Fitting a nanobody to the sulfur reduction protein DsrE

How does a protein grip a surface where oily side chains lie among acidic ones? Covering hydrocarbon is usually rewarding, but stripping water from a carboxylate has a price. That is the problem posed by a largely helical site on our target, the bacterial sulfur reduction protein DsrE.

Here is the target sequence: MNIEKVAFIVNETENCWQALRSAFGCMVDNLWCGVFFVGCNIEIHYSQLSEEEFREHLESFAVDFEAEIYTNVKADADKYDHVKYLSLEDMIPKIRTYQLIVPF

Our binder, a nanobody, starts as: QWQLVESGGGLVQAGGSLRLSCTASGFTVSEYLVGWYRQTAGNEREWVAIITPRGYILYADSVKGRFTISRDNAKNTVYLQMNSLKPEDTAVYYCATTEGRGRPNFAYWGQGTPVTVSS

Modelled complex:
């Protein structure tokens, strides 16, 4: 089976930026990527980025690269325009559409 | 028909500089993801730099601070300014673009321009 779609599962706030960078690396290698934040807040102070820089990265991932970015924390989906809310129940079938799952 | 033509490669001493050009025809470079990749003999192609339609720029860690990607929309050209060159930068450099906007499918490639950095 050829791997074409990779899902990154993030359940620790400290790993948010590292997971996004890893997803970017996959997208430049012609893979479809999804990032799923599960039970953790999206926070930037571990990334050495300003809030504005972080929002620019999210926008580029979502708009320019068409990456899928989901969270089950409603506050984060409200805070970031390109991060979509899914309940955990709805995330599971979405994650299953991916061929490779990478935990962070 | 979409074409990409690289130029500007050559032989340069370590510590030197080169500017690569990638001129597009058949499409507008500002409307698609355009990237520079490089390949050494016997190795997989590696990503170097990318510029998006909105002007977002990313670099591989190995070239950050030394290489600069830029775009001249009037000339339909993307550049890679390579400074502080090292022997490990020796490679054939390719520019590439996606099949469609924002899609992770770099399907169109130039023929490559060789760069040799001597010690």
């Amino acid at each position: 089976m050829n791997i074409e779609k990779v899902a990154f599962i993030v359940n620790e706030t400290e790993n948010c930026w590292q997971a996004l960078r890893s997803a970017f690396g996959c997208m430049v290698d012609n893979l479809w990527c999804g990032v799923f934040f599960v039970g953790c807040n999206i926070e930037i102070h571990y990334s050495q980025l300003s809030e504005e820089e972080f929002r620019e990265h999210l926008e580029s991932f979502a708009v320019d690269f068409e990456a899928e970015i989901y969270t089950n924390v409603k506050a984060d989906a409200d805070k970031y325009d390109h991060v979509k809310y899914l309940s955990l129940e709805d995330m599971i079938p979405k994650i299953r559409t991916y061929q490779l799952i990478v935990p962070f | 028909q979409w074409q990409l033509v690289e130029s500007g490669g050559g032989l340069v001493q370590a510590g030197g500089s080169l500017r690569l050009s990638c001129t597009a025809s058949g499409f507008t470079v500002s409307e698609y993801l355009v990237g520079w990749y490089r390949q050494t003999a016997g190795n997989e192609r590696e990503w170097v730099a990318i510029i998006t339609p909105r002007g977002y720029i990313l670099y591989a860690d190995s070239v950050k601070g030394r290489f600069t990607i830029s775009r001249d929309n009037a000339k339909n050209t993307v550049y890679l300014q390579m400074n502080s060159l090292k022997p490990e930068d020796t490679a054939v450099y390719y520019c590439a673009t996606t099949e469609g906007r924002g899609r992770p499918n770099f399907a169109y490639w130039g023929q490559g321009t060789p760069v040799t950095v001597s010690s």

Every structure here is predicted, and every binding outcome is inferred from those predictions, with nothing measured. Residues are numbered sequentially along each chain, not by an antibody scheme. Each mutant is built from the current lead, the best design so far, and compared with it.

We begin in the binder's CDR3 loop with Phe106→Ser, and the predicted binding verdict is unfavorable. Neither the start nor this mutant can be placed reliably on the target, so contacts cannot tell us why. We keep phenylalanine.

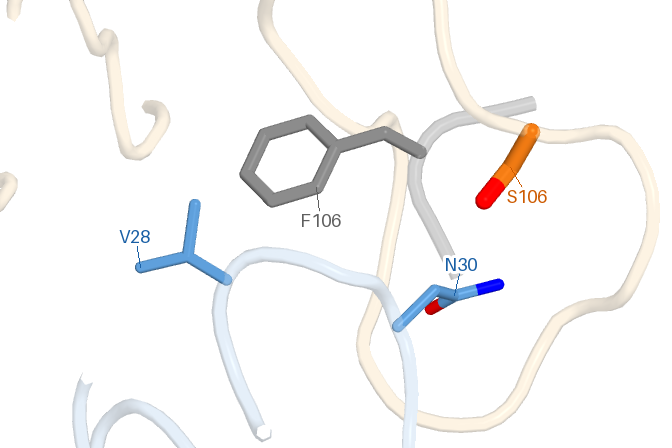
Phe106→Ser is shown near target Val28 and Asn30, with the old side chain gray, the new one orange and target residues blue. These views use one predicted model apiece and draw its polar contacts as dashes; the text goes by what most predictions agree on, which may be fewer bonds.

Engineered into CDR1, Leu33→Lys tightens predicted binding. The binder now has a credible placement, with lysine hydrogen bonding to the backbone of target Asp64 and resting against target Phe65. A hydrocarbon stem with a polar tip plausibly suits both neighbors. This becomes the current lead.

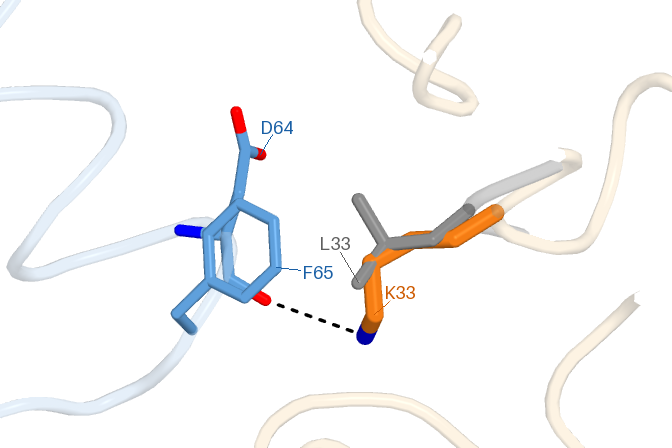
Leu33→Lys is shown with target Asp64 and Phe65.

For this binder, Lys33→Pro in CDR1 together with Tyr56→Leu in CDR2 is predicted to be binding-neutral. Proline touches target Asp64 and Phe65 without lysine's hydrogen bond. Leucine keeps tyrosine's contacts with target His57 and Ser60, but loses Phe24 and the hydrogen bond to His57. Elsewhere, binder Thr52 and Gly102 gain hydrogen bonds to target Ser60 and Glu66, which may compensate. Neither swap is kept.

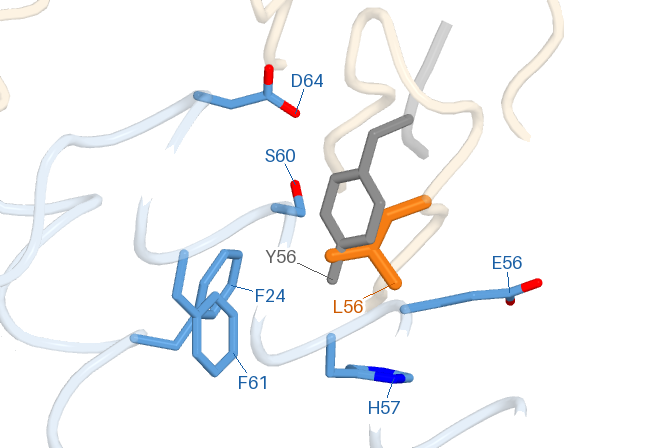
Tyr56→Leu is shown with target Phe24, His57, Ser60 and their neighbors.

Looking at Arg103→Tyr with Phe106→Met, both in CDR3, the computed verdict is unfavorable. In the lead, Arg103 lies against target Trp32, while Phe106 touches target Asn30 and hydrogen bonds to it through its own backbone. The mutant has no reliable placement, and we cannot divide the blame between the swaps.

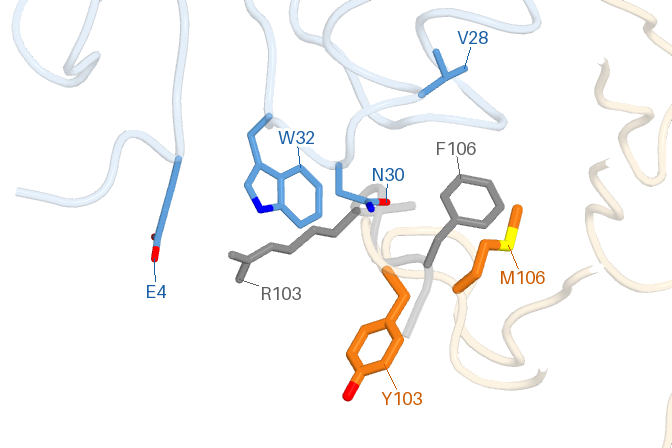
Arg103→Tyr and Phe106→Met are shown with target Glu4, Val28, Asn30 and Trp32.

Introduced into CDR2, Arg54→Asn loosens predicted binding. Arginine forms salt bridges with target Glu59 and Asp64. Asparagine is shorter and uncharged, which probably explains why no convincing complex emerges.

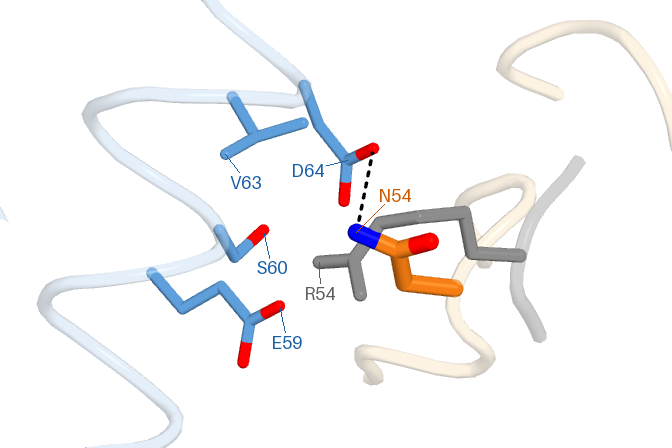
Arg54→Asn is shown with target Glu59, Ser60, Val63 and Asp64.

Back in CDR1, Lys33→His is modelled as binding-neutral. Histidine preserves the hydrogen bond to the target's Asp64 backbone and the contact with Phe65, and also leans on Asp64. Lysine itself seems dispensable, though it stays in the lead.

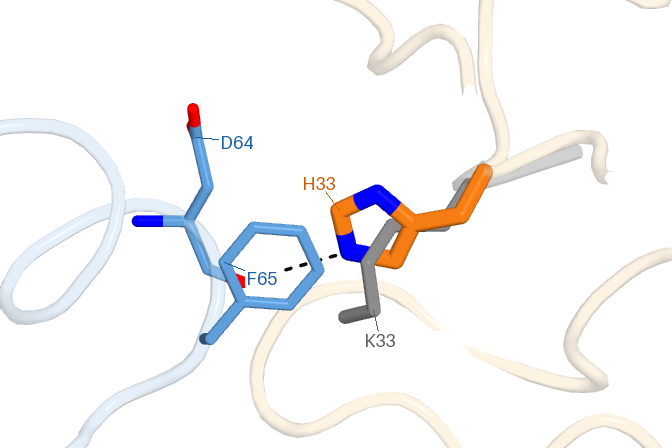
Lys33→His is shown with target Asp64 and Phe65.

For Ile50→Asp in CDR2, the predicted verdict is strongly unfavorable. Isoleucine sits against target Phe65, and with aspartate the binder's position becomes uncertain. The likely trouble is the cost of burying a carboxylate beside a nonpolar ring.

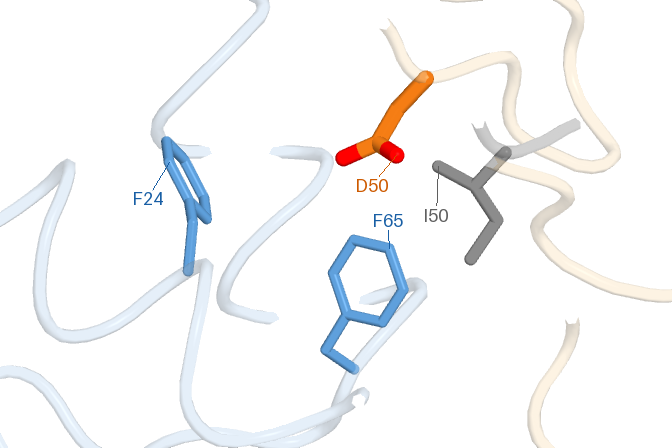
Ile50→Asp is shown with target Phe24 and Phe65.

Built into the same loop, Tyr56→His weakens computed binding. Tyrosine meets target Phe24, His57 and Ser60, hydrogen bonding to His57, whereas the mutant cannot be placed with confidence. Since leucine is tolerated here, at least alongside Pro33, lost nonpolar surface may matter more than the lost hydroxyl.

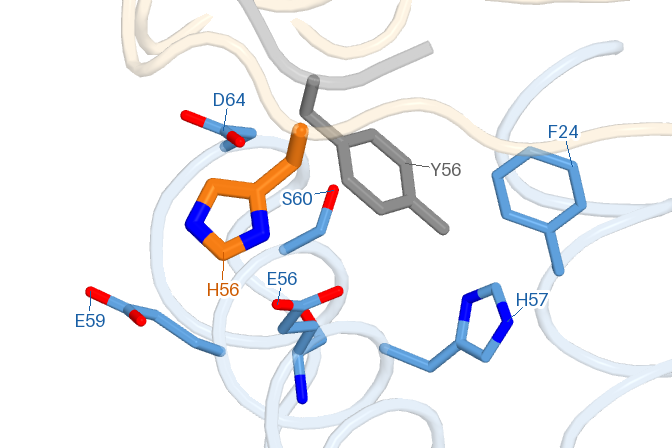
Tyr56→His is shown with target Phe24, His57, Ser60 and their neighbors.

In CDR3, Pro104→Ser is expected to be binding-neutral. Proline rests on target Met27 and Phe65, while serine only grazes these and nearby Asn30, Leu31 and Trp32. Another small residue apparently fits, but we keep proline.

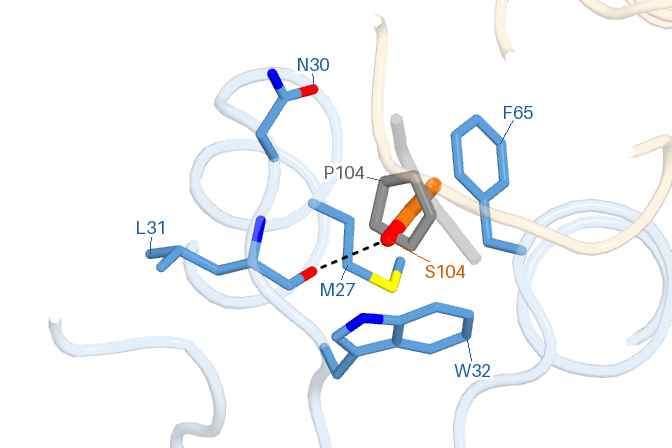
Pro104→Ser is shown with target Met27, Asn30, Leu31, Trp32 and Phe65.

Taking Arg103→Tyr and Pro104→Tyr together, the predicted verdict is unfavorable. The lead's CDR3 pair touches target Trp32, Met27 and Phe65, but the mutant yields no trustworthy complex. Two large rings may crowd the loop, although neither is tested alone.

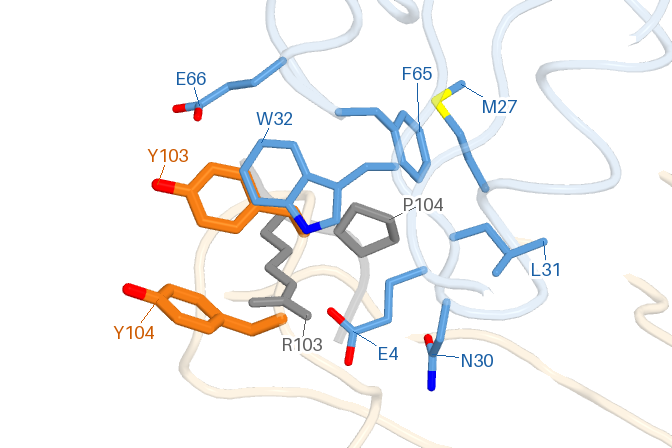
Arg103→Tyr and Pro104→Tyr are laid onto the earlier design's pose, near target Met27, Trp32, Phe65 and their neighbors.

Engineered into the current lead, Leu58→Tyr in CDR2 and Arg103→Gly in CDR3 tighten predicted binding. Where leucine reaches only target Phe24, tyrosine also meets His57, Ser60 and Phe61, hydrogen bonding to His57 and Ser60. Glycine merely brushes target Trp32, where arginine had rested. Meanwhile, binder Tyr56 leaves target His57 to touch Glu56 and hydrogen bond to Glu59, and binder Ile50 picks up target Val28.

A ring with a hydroxyl seems well suited to this partly aromatic, partly polar patch, but glycine's flexibility could also contribute. Both swaps go forward and share the credit.

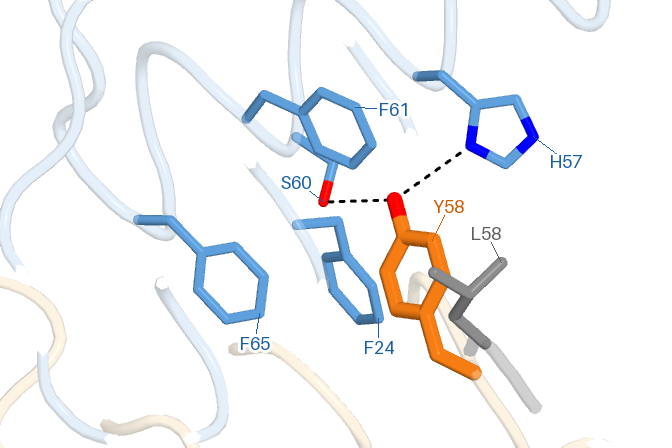
Leu58→Tyr is shown with target Phe24, His57, Ser60, Phe61 and Phe65.

For this new lead, Arg101→Asn in CDR3 is computed to be binding-neutral. Neither residue holds a lasting contact with the target. Elsewhere, binder Arg54 gains a salt bridge to target Asp64, while binder Pro104 loses target Met27. The lead stands.

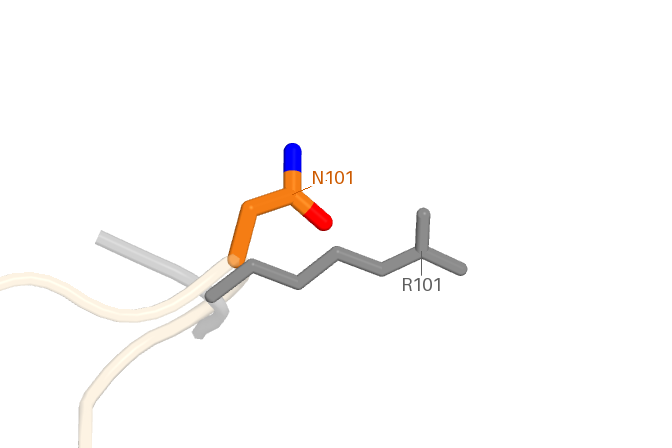
Arg101→Asn is shown, with no target residue close enough to draw.

Looking at Pro104→Arg, the modelled verdict is unfavorable. Proline now nestles against target Met27, Asn30, Leu31 and Trp32. Arginine trades these for a salt bridge with target Glu66, and binder Ile50 loses target Phe65. The charge pair, even with new contacts elsewhere, apparently does not repay those losses.

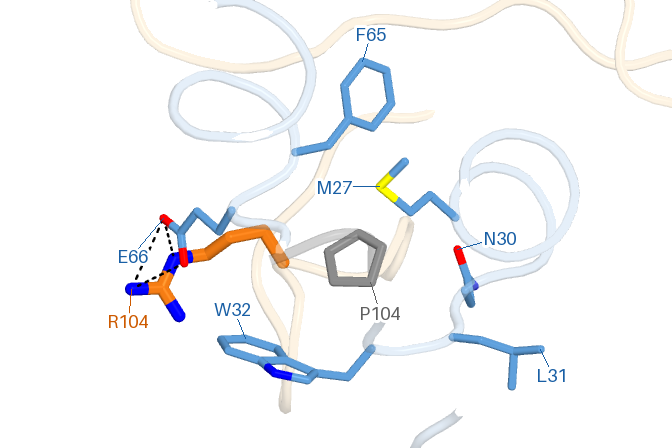
Pro104→Arg is shown with target Met27, Trp32, Glu66 and their neighbors.

Placed at the same position, Pro104→Leu loosens predicted binding. Leucine touches target Met27 and Phe65 but gives up Asn30, Leu31 and Trp32. Recalling that serine is tolerated in an earlier lead, we can infer that compactness matters more here than greasiness.

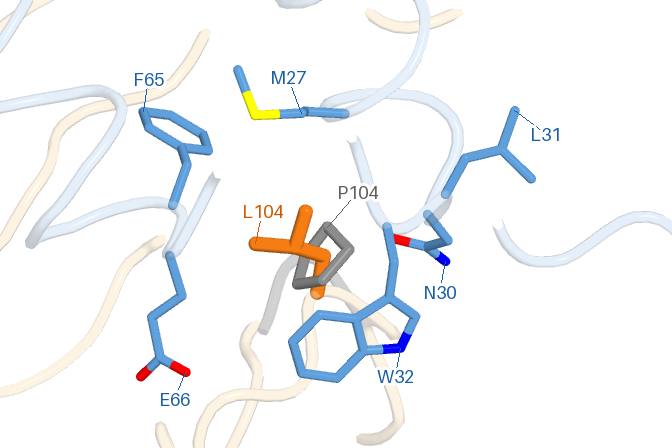
Pro104→Leu is shown with target Met27, Trp32, Phe65 and their neighbors.

In CDR2, Ile50→Val helps predicted binding. Valine, one carbon smaller and still nonpolar, keeps target Phe65 but no longer reaches Val28. The contacts alone do not explain the gain. This mutant becomes the current lead.

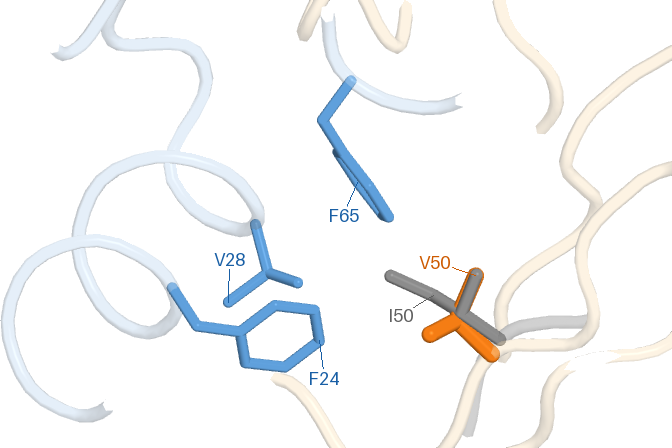
Ile50→Val is shown with target Phe24, Val28 and Phe65.

For Lys33→Leu in CDR1, the predicted verdict is strongly favorable. Leucine gives up lysine's hydrogen bond and lies against target Asp64 and Phe65, while binder Gly103 gains a backbone-to-backbone hydrogen bond with Asp64. Notice that this restores the starting residue, which lysine outranks in the starting background. Perhaps, with glycine at 103, CDR3 can take over the hydrogen bond and leave position 33 to supply packing. We carry leucine forward.

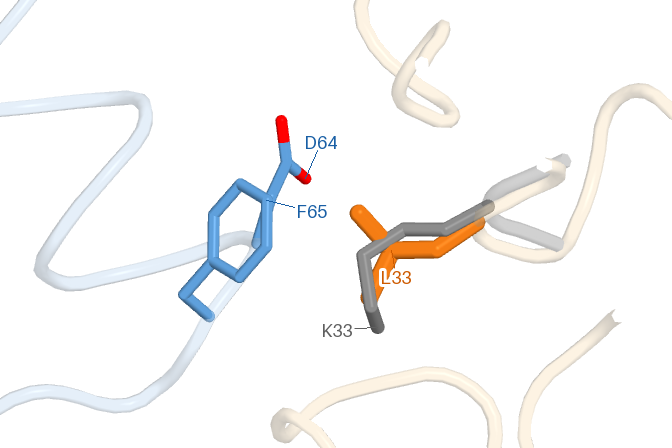
Lys33→Leu is shown with target Asp64 and Phe65.

Engineered into CDR3, Gly102→Arg preserves predicted binding. Glycine only skims the target, whereas arginine contacts target Val63 and Glu66 and hydrogen bonds to the Val63 backbone. However, binder Leu33, Val50 and Phe106 lose packing against target Asp64, Phe65 and Asn30, respectively, which may cancel the gain. Glycine stays.

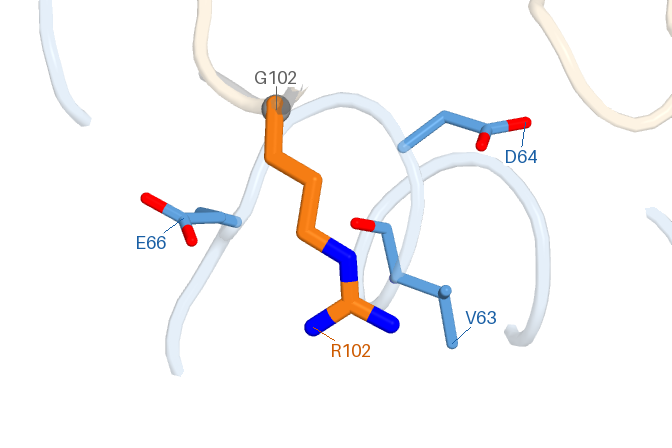
Gly102→Arg is shown with target Val63, Asp64 and Glu66.

That leaves the best design of the series: QWQLVESGGGLVQAGGSLRLSCTASGFTVSEYLVGWYRQTAGNEREWVAVITPRGYIYYADSVKGRFTISRDNAKNTVYLQMNSLKPEDTAVYYCATTEGRGGPNFAYWGQGTPVTVSS

It differs from the start by Ile50→Val, Leu58→Tyr and Arg103→Gly, ranks far higher in predicted binding, and has a confidently modelled interface.

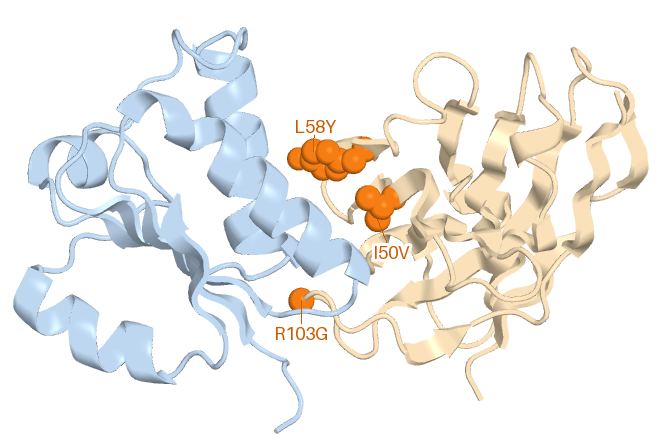
The final complex is shown with the target pale blue, the binder pale orange and side chains that differ from the start as orange spheres.

So what does this target want from a binder? The predictions favor nonpolar side chains around its Phe65 and Phe24, supplied by binder Leu33 and Val50. They favor a long, positive Arg54 facing target Glu59 and Asp64. Along that same helix, the best design offers rings that also hydrogen bond, Tyr56 and Tyr58, though the evidence for Tyr58 is shared with Gly103. In CDR3 they favor compact residues, with Gly103 bonding to target Asp64 and Pro104 fitting beside target Met27 and Trp32, along with Phe106 retained at target Asn30. Binder Thr52 and Pro53, and framework Tyr37 and Trp47, also make contact but are untested.

The predictions argue against an acid at binder position 50, histidine at 56, bulk at 104 and removing the charge at 54. They also favor revisiting a position once its neighbors change, since the better residue at 33 depends on the rest of the binder.